# Shaping an Antibody Interface Against a Cation Transporter Dimerization Domain

## The starting interface

The starting design is an antibody Fv modelled against a cation transporter dimerization domain-containing protein from Lactiplantibacillus. It sits across a largely polar surface made of loops and the neighbouring helices and strand. All structures and binding outcomes described here are computed predictions, not laboratory measurements.

Target sequence: MQLINYSDPKVEKNYINTIQQIDGVNQVNAIDVQYSGSLVALSLVIAVSPRMTVAASFQLSERIEQVMRNQYGIIDTKVMFMPQT

Starting design: VH: DVQLQESGPSLVKPSQTLSLTCSVTGDSSSIFDYSWIRKFPGNRLEYMGFVDGDGNTDYNPSLKSRISITRDTSKNQYYLDLNSVTTEDTATYYCANGDLKYWGQGTLVTVSA VL: DIVLTQSPATLSVTPGNSVSLSCRASQSINSNLHWYQQKSHESPRLLIKYASQSLSGIPSRFSGSGSGTDFTLSINSVETEDFGMYFCQQSESEPYTFGGGTKLEIK

This is the structural model for those sequences.
């Protein structure tokens, strides 16, 4: 069975706006929303300060996952970080 | 949310060292960067430098020979030392987080004989 | 150092009208430009980050635009609490630098 990637632009914009309010997030450079039945999986590319430590980036990923779980019920959020350019 | 508060002397004599403390409270992490910024009379703002979560620093080149920024992770405090001050160092001094989103209230330091 | 030139130095406006504040960089800073408000006896308040990103708790009448060297802060329908100083700040290269500010005042 092949997963089909859909996203409503309004839904993605809401997720992006929420994530960009989180301390340490500079920009959301990419967002991918995957649906499997009622489950939502979120993949993100997040620009952060080039000065951010690995420890800080791990804490930031946990914070993003927590926010998306609490506000949208999304339990599967994957975050990749890149330096702000 | 993060709250920052500067403390230290308001009057420093020329040639002495200006020393300030930034105390951080709230849900902050001691592993994030913290910065010092100053505002001169006449509304000119100058970024002074930062200390990151690993204790690494980077300073404005205009201050590099005179400035030291350090941290005490157990106290969640950050320190500014500016050596050999002159009257031109009279300013309001702010600490802020690395994104410059959260700022302390500022402390006016006057350098006068 | 990257120089940020803000104009005008002073902008007089009647409440209810809209204004635009300019920040010009001496070299390209991409979208690494941030806007602050500072009222008398207060610390700076971040209004807009990365040229155009809104922030929670900032009224929607504030918006930012631009990239490269030319940036604009727009205030739609100015309110009396908006009067004060406005600064731009770049984070493209160290040392970070600030513009000289625009004073927004009652006409």
């Amino acid at each position: 069975m092949q997963l089909i990637n859909y996203s409503d632009p309004k839904v993605e914009k809401n997720y992006i706006n929420t994530i960009q309010q989180i301390d340490g997030v500079n920009q959301v450079n990419a967002i991918d929303v995957q649906y499997s039945g009622s489950l939502v999986a979120l993949s993100l590319v997040i620009a952060v300060s080039p000065r951010m430590t690995v420890a800080a980036s791990f804490q930031l990923s946990e914070r993003i996952e927590q926010v998306m779980r609490n506000q949208y019920g999304i339990i599967d959020t994957k975050v990749m970080f890149m330096p702000q350019t | 949310d993060v709250q920052l508060q500067e403390s230290g002397p308001s009057l420093v004599k020329p040639s002495q060292t200006l020393s300030l403390t930034c105390s951080v409270t709230g849900d902050s992490s001691s592993i994030f960067d913290y910065s010092w910024i100053r505002k001169f009379p006449g509304n000119r703002l100058e970024y002074m430098g930062f200390v990151d979560g690993d204790g690494n620093t980077d300073y404005n080149p205009s201050l590099k020979s005179r400035i030291s920024i350090t941290r005490d992770t157990s106290k969640n405090q950050y320190y500014l030392d500016l050596n050999s001050v002159t009257t031109e160092d009279t300013a309001t001094y702010y600490c802020a987080n690395g994104d410059l989103k959260y700022w302390g209230q500022g402390t006016l330091v006057t350098v006068s004989a | 150092d990257i120089v940020l030139t803000q104009s005008p130095a002073t902008l007089s406006v009647t409440p209810g009208n809209s204004v635009s504040l300019s920040c010009r960089a001496s070299q390209s800073i991409n979208s690494n430009l941030h806007w602050y408000q500072q009222k008398s006896h207060e610390s700076p308040r971040l209004l807009i980050k990365y040229a155009s990103q809104s922030l929670s708790g900032i009224p929607s009448r504030f918006s930012g635009s631009g990239s490269g060297t030319d940036f604009t802060l727009s205030i739609n329908s100015v309110e009396t609490e908006d009067f004060g100083m406005y600064f731009c700040q770049q984070s493209e290269s160290e040392p970070y630098t600030f513009g000289g500010g625009t004073k927004l005042e009652i006409k």

Antibody residues carry the prefix H: for the heavy chain or L: for the light chain, and target residues have no prefix. Numbering runs sequentially along each chain.

Both chains gather around the target's R51. H:D33 and L:E94 form salt bridges with it, H:Y47 and L:Y96 supply hydrogen bonds, and the rings of H:F50 and L:Y96 lie against it. On another loop, D23 pairs with H:K101 and hydrogen bonds to H:Y102. H:I31 and H:F32 rest against the helical residue A56.

The light chain also follows the target's backbone, with hydrogen bonds from L:K49 to Q20 and V25, from L:Q53 to N26, and from L:N32 to T85. L:Y50 covers N26 and Q84.

## The R51 site and the light chain loops

The first variant carries H:F50E in CDR-H2, and it underperforms the starting design in silico by a wide margin. The original phenylalanine lies against R51, whereas the glutamate variant cannot be placed on the target with confidence. An acid might seem a natural partner for arginine, but R51 already has H:D33 and L:E94. Another carboxylate probably crowds negative charge into the site while removing a useful aromatic surface.

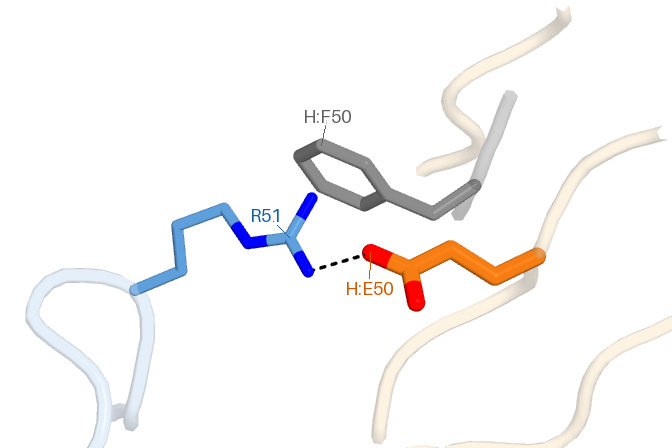
H:F50E beside target R51, with the old side chain in gray, the new one in orange and the target in blue. Each close-up shows one of several predicted models, with close polar atoms joined by dashes; a bond that most other predictions lack is treated as absent in the text.

L:S31N, in CDR-L1, outperforms the starting design in silico and is carried forward in the best design so far. The serine has no consistent partner, but the asparagine hydrogen bonds to Q27 on the target's strand. Its longer side chain ends in an amide that can donate or accept a hydrogen bond, and it seems to span a gap that serine cannot. Elsewhere, H:F32 gains contact with S49.

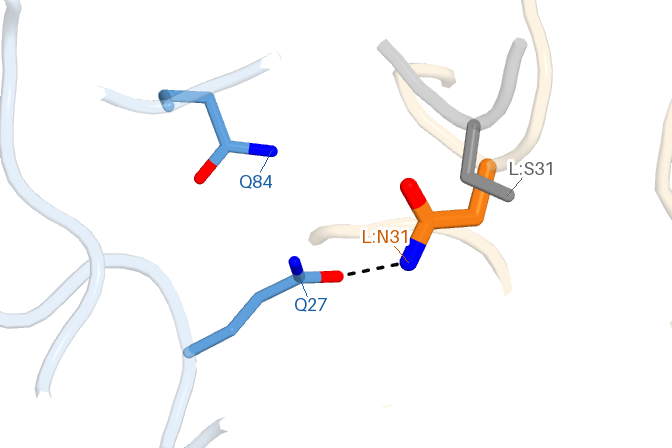
L:S31N with target residues Q27 and Q84.

With L:E94L in CDR-L3, the antibody underperforms the best design so far in silico, so the glutamate stays. The salt bridge to R51 disappears, and leucine finds no lasting contact in its place. The two side chains are broadly similar in size, which suggests that filling the space is not enough here.

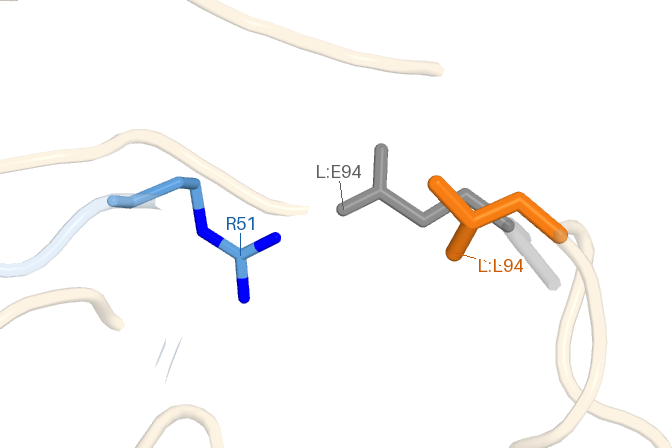
L:E94L with target residue R51.

L:E94D, at the same position, performs about as well in silico as the best design so far and is not adopted. Aspartate is shorter than glutamate by a methylene group, yet it still forms the salt bridge with R51. Taken with the leucine result, this implies that negative charge matters more than exact reach.

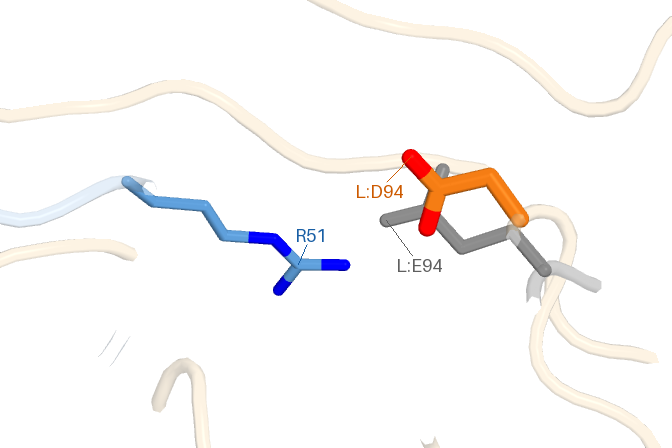
L:E94D with target residue R51.

The CDR-L2 mutation L:L55I leaves the computed outcome essentially unchanged, and leucine is retained. Both isomers only graze Q21, on a target helix. Moving the branch point of a hydrophobic side chain so lightly involved in the interface evidently makes little difference.

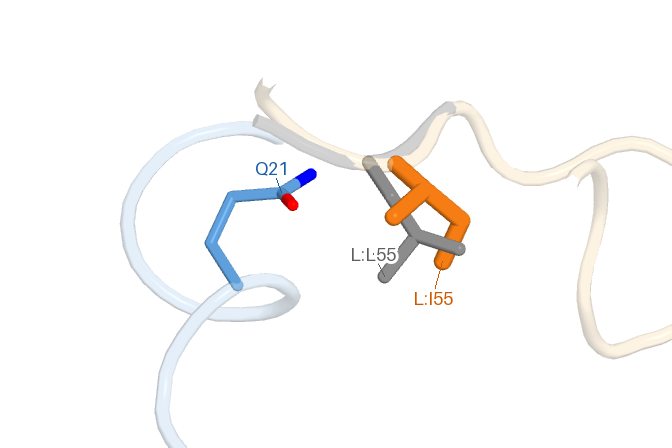
L:L55I with target residue Q21.

## The D23 loop and the target's C-terminal end

H:D99L, in CDR-H3, severely underperforms the best design so far in silico and is discarded. The aspartate makes only glancing contact with G24, yet the leucine variant has no reliable predicted placement. Direct contacts do not explain a loss this large. The aspartate may help shape CDR-H3, or leucine may be poorly suited to these polar surroundings.

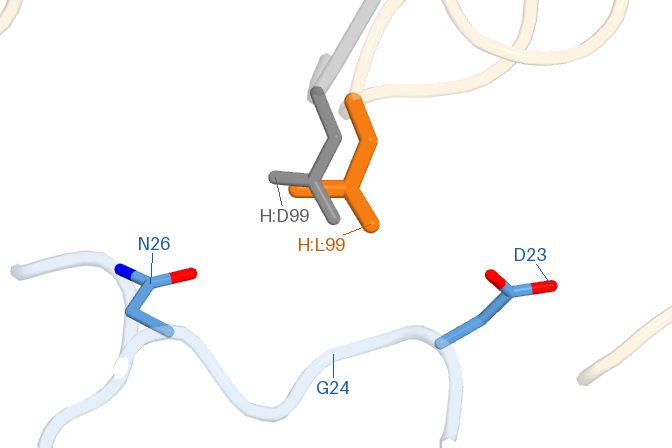
H:D99L with target residues D23, G24 and N26.

A variant with L:N30S in CDR-L1 comes out roughly level in silico, and the asparagine stays. L:N30 brushes T85, the last residue of the target sequence, while serine has no persistent contact. L:Y50 also loses its contact with Q27. Neither interaction appears to contribute much in this design.

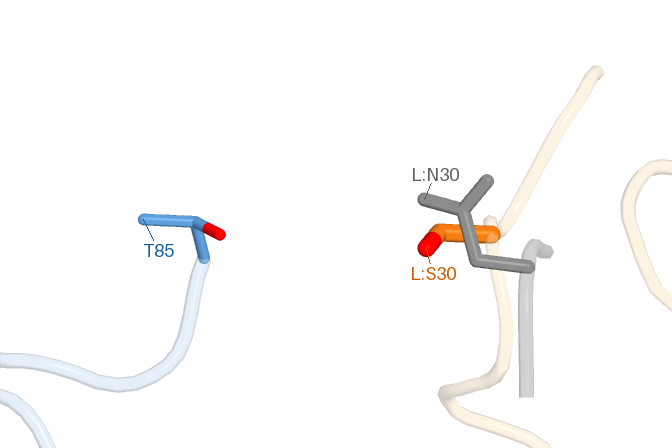
L:N30S with target residue T85.

Further along that loop, L:N32H underperforms in silico and is set aside. In the best design so far, the asparagine hydrogen bonds to Q84. Histidine keeps a hydrogen bond to Q84 and also presses against it, so the contacts offer no clear reason for the decline. The larger, more rigid ring may fit less comfortably than the amide, even though it touches more of the target.

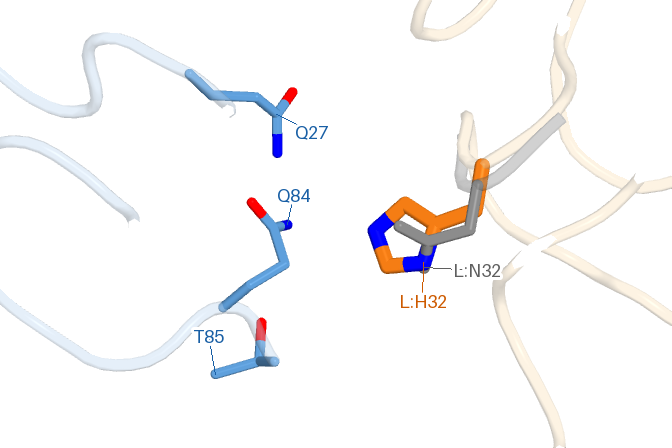
L:N32H with target residues Q27, Q84 and T85.

The next variant combines H:F32Y in CDR-H1 with H:Y102R in CDR-H3. It underperforms in silico, and neither mutation is kept. H:F32 touches S49, R51, M52 and A56; the tyrosine trades S49 for T53 and adds a hydrogen bond to the R51 backbone. H:R102 stays against D23, replacing a hydrogen bond with a salt bridge, and H:K101 gains a hydrogen bond to the Q21 backbone. However, H:D99 now lies close to D23. Repulsion between these acids may offset the gains, although the loss cannot be assigned to either mutation alone.

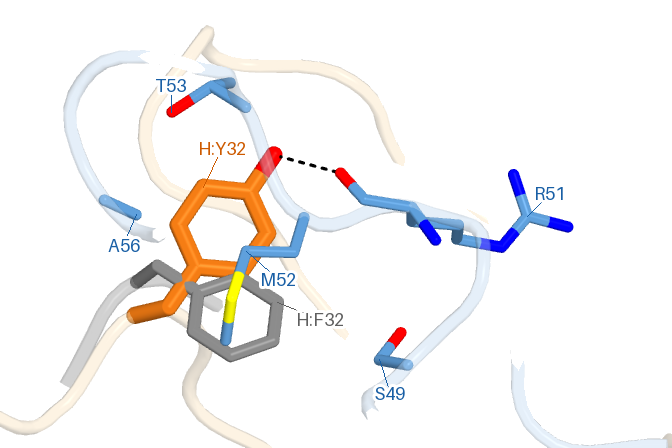
H:F32Y with target residues S49, R51, M52, T53 and A56.

H:S30R, in CDR-H1, roughly matches the best design so far in silico and is not carried forward. Serine hydrogen bonds to D23, and arginine forms a salt bridge there instead. The long side chain also runs up against the target's R63, bringing positive charges together, so attraction and repulsion plausibly cancel. Meanwhile, H:F32 gains contact with G24 and loses it with S49.

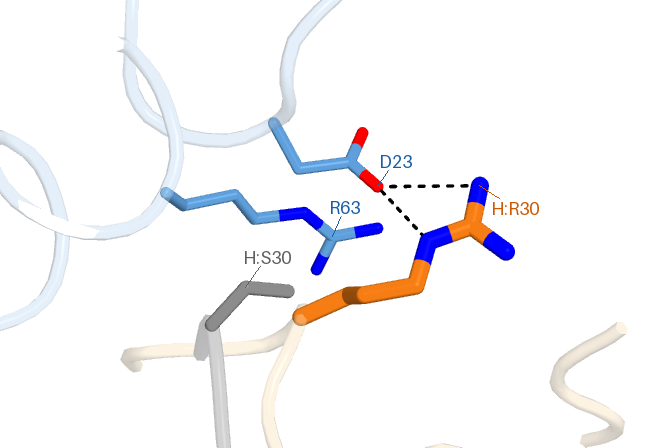
H:S30R with target residues D23 and R63.

Pairing H:Y102F in CDR-H3 with L:L55M in CDR-L2 gives a variant that greatly underperforms in silico, and both mutations are dropped. Phenylalanine still rests against D23 but lacks the hydroxyl that hydrogen bonds to it. Methionine, like leucine, only skims Q21, and H:F32 loses contact with S49. The missing hydroxyl is the likelier cause, since L:L55 tolerates a change to isoleucine, but methionine could carry a cost of its own.

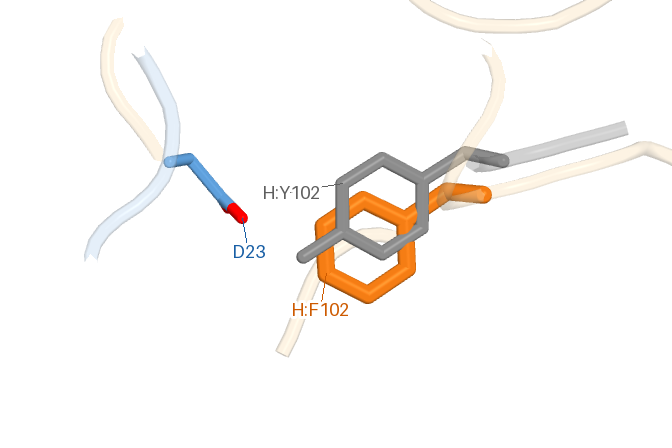
H:Y102F with target residue D23.

## The R51 loop and the N26 strand

H:F50W in CDR-H2 and L:Y50Q in CDR-L2 come next as a pair. The variant outperforms the best design so far in silico and takes its place. Tryptophan preserves the contact with R51, offering a broader aromatic face of the kind that generally suits arginine's flat, positive group.

On the light chain, tyrosine hydrogen bonds to N26 and lies across N26, Q27 and Q84, whereas glutamine keeps only the packing against N26. L:N31 gains a hydrogen bond to Q84, perhaps using the freed space, and H:F32 loses contact with S49. Either mutation, or both, could account for the improvement.

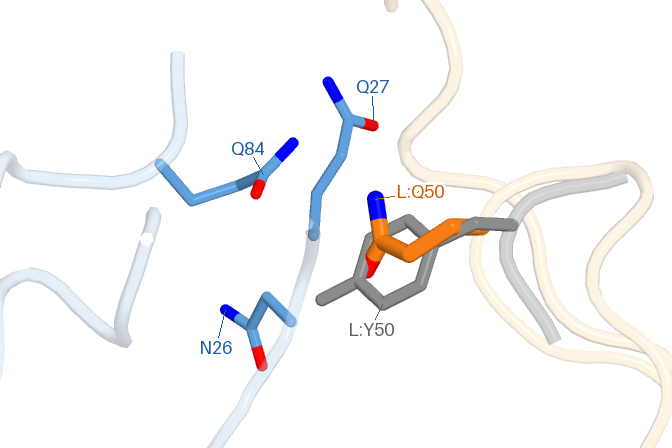
L:Y50Q with target residues N26, Q27 and Q84.

Combining H:F32T in CDR-H1 with the reversion H:W50F makes the design underperform heavily in silico, so neither is retained. H:F32 sits against M52 and A56, while the smaller threonine scarcely reaches A56. The restored H:F50 still meets R51, but that arginine loses its hydrogen bond with H:Y47 and its contact with L:Y96. Shrinking both side chains seems to loosen the wider site, though their separate effects are unknown.

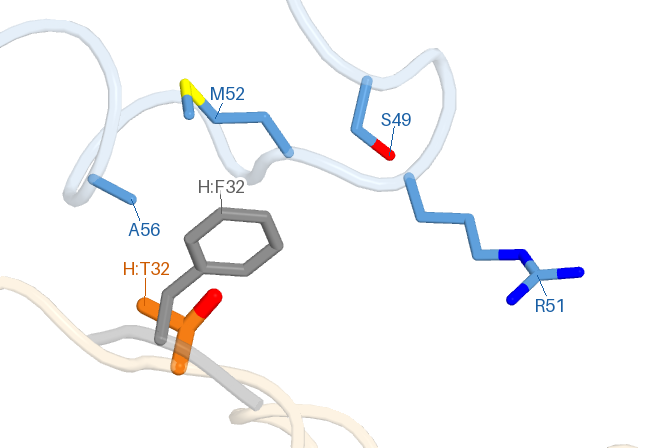
H:F32T with target residues S49, R51, M52 and A56.

Back in CDR-L3, L:E94Y underperforms the best design so far by a large margin in silico and is rejected. Tyrosine lies against R51 and hydrogen bonds to it, but the salt bridge is gone. So are the hydrogen bonds from H:Y47 to R51 and from L:N31 to Q84, along with the contact between L:Q50 and N26, although H:S29 gains a hydrogen bond to R63. Leucine, aspartate and tyrosine together point to a need for negative charge here, and the bulky ring may add a further penalty by shifting the interface.

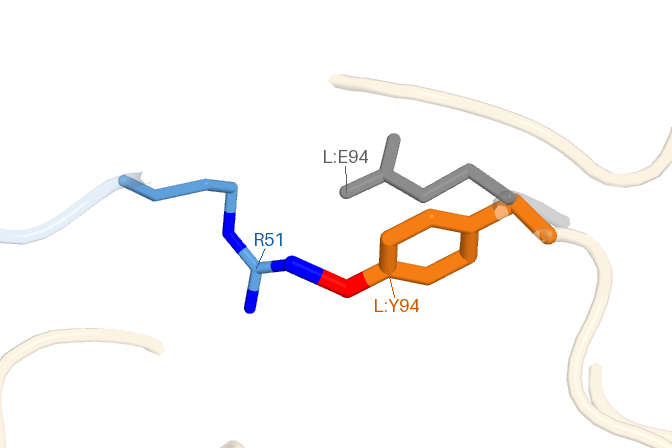
L:E94Y with target residue R51.

H:D52N, in CDR-H2, outperforms in silico, and this variant becomes the best design so far. The aspartate only grazes T53, while asparagine hydrogen bonds to the backbone of R51. Nearby, H:D54 settles against T53. Asparagine has nearly the shape of aspartate, but its amide can donate a hydrogen bond to a backbone carbonyl, which a carboxylate cannot do. That difference probably underlies the gain.

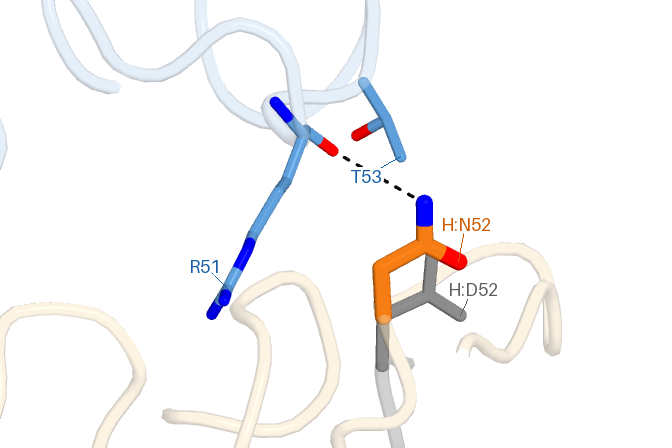
H:D52N with target residues R51 and T53.

## Positions bordering the contact surface

The CDR-H1 mutation H:Y34W is on a par with the best design so far in silico, and tyrosine remains. Neither side chain engages the target consistently. Although the position adjoins H:D33, a partner of R51, the larger ring appears to be accommodated without benefit or harm.

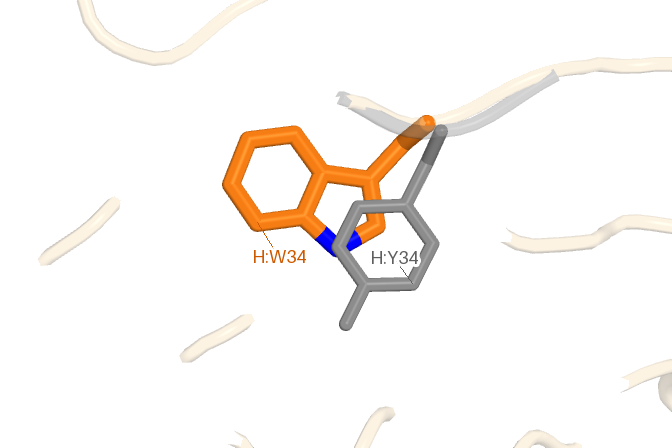
H:Y34W, with no target residue near enough to be drawn.

In CDR-H3, H:G98F underperforms sharply in silico and is not kept. Glycine lies just at the edge of contact with R51, whereas phenylalanine leans on G24. With that change, H:D99 comes close to the like-charged D23, and H:N52 loses its hydrogen bond to the R51 backbone. The position probably needs glycine's small size or backbone freedom to keep its neighbours aligned.

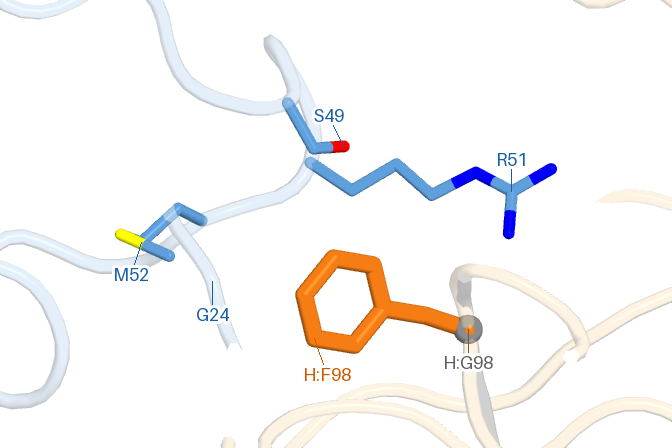
H:G98F with target residues G24, S49, R51 and M52.

L:Q50S, in CDR-L2, underperforms the best design so far in silico, so glutamine is retained. In this design, the glutamine lightly touches N26, Q27 and Q84, and serine keeps only a faint contact with N26. Such weak contacts give a tentative explanation at best, but serine may be too short to cover a surface that both glutamine and tyrosine can reach.

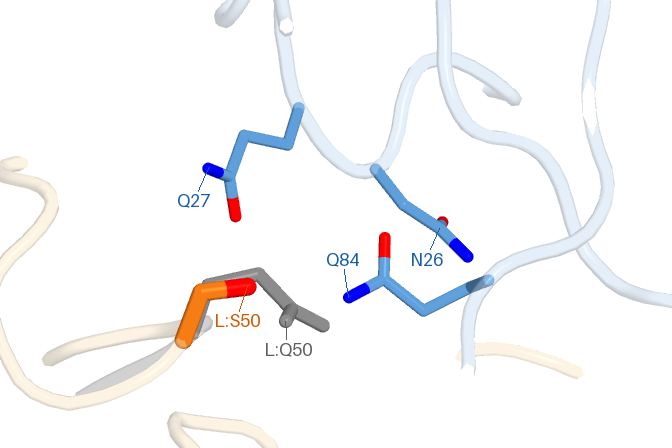
L:Q50S with target residues N26, Q27 and Q84.

## The interface as a whole

The best design overall carries L:S31N, H:F50W, L:Y50Q and H:D52N. It far outperforms the starting design in silico, and its interface is predicted with confidence.

Final design: VH: DVQLQESGPSLVKPSQTLSLTCSVTGDSSSIFDYSWIRKFPGNRLEYMGWVNGDGNTDYNPSLKSRISITRDTSKNQYYLDLNSVTTEDTATYYCANGDLKYWGQGTLVTVSA VL: DIVLTQSPATLSVTPGNSVSLSCRASQSINNNLHWYQQKSHESPRLLIKQASQSLSGIPSRFSGSGSGTDFTLSINSVETEDFGMYFCQQSESEPYTFGGGTKLEIK

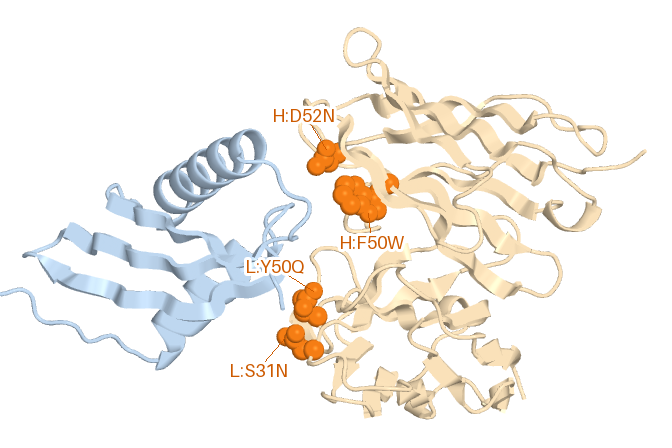
The final complex, with the target in pale blue, the antibody in pale orange and the side chains that differ from the start as orange spheres.

The predictions favor a binder that surrounds R51 with acids and aromatic rings. H:D33 and L:E94 supply the charge, with aspartate an acceptable substitute for the latter, while H:Y47, H:W50 and L:Y96 supply the rings. Beside them, the preference is for a neutral hydrogen bond donor, H:N52, facing the R51 backbone, and apparently for a large hydrophobic side chain, H:F32, against A56. At D23, the favored partners are a positive charge, H:K101, and a hydroxyl-bearing ring, H:Y102. The cases for H:F32, H:Y102 and tryptophan over phenylalanine at H:W50 rest on paired mutations and are less certain.

Along N26, Q27, Q84 and T85, the predictions favor medium-sized amides, namely L:N31, L:N32 and L:Q50. L:K49 and L:Q53 hold the target's backbone, and the backbones of L:S54 and L:S56 hydrogen bond to Q21.

For predicted binding, the changes to avoid are removing the charge of L:E94, putting an acid in place of the ring at H:W50, enlarging L:N32 to histidine and shortening L:Q50 to serine. Bulky hydrophobic replacements for H:G98 and H:D99 are also disfavored, even though both residues hardly touch the target. A new contact is most promising when it preserves the network around R51 and keeps like charges away from D23 and R63.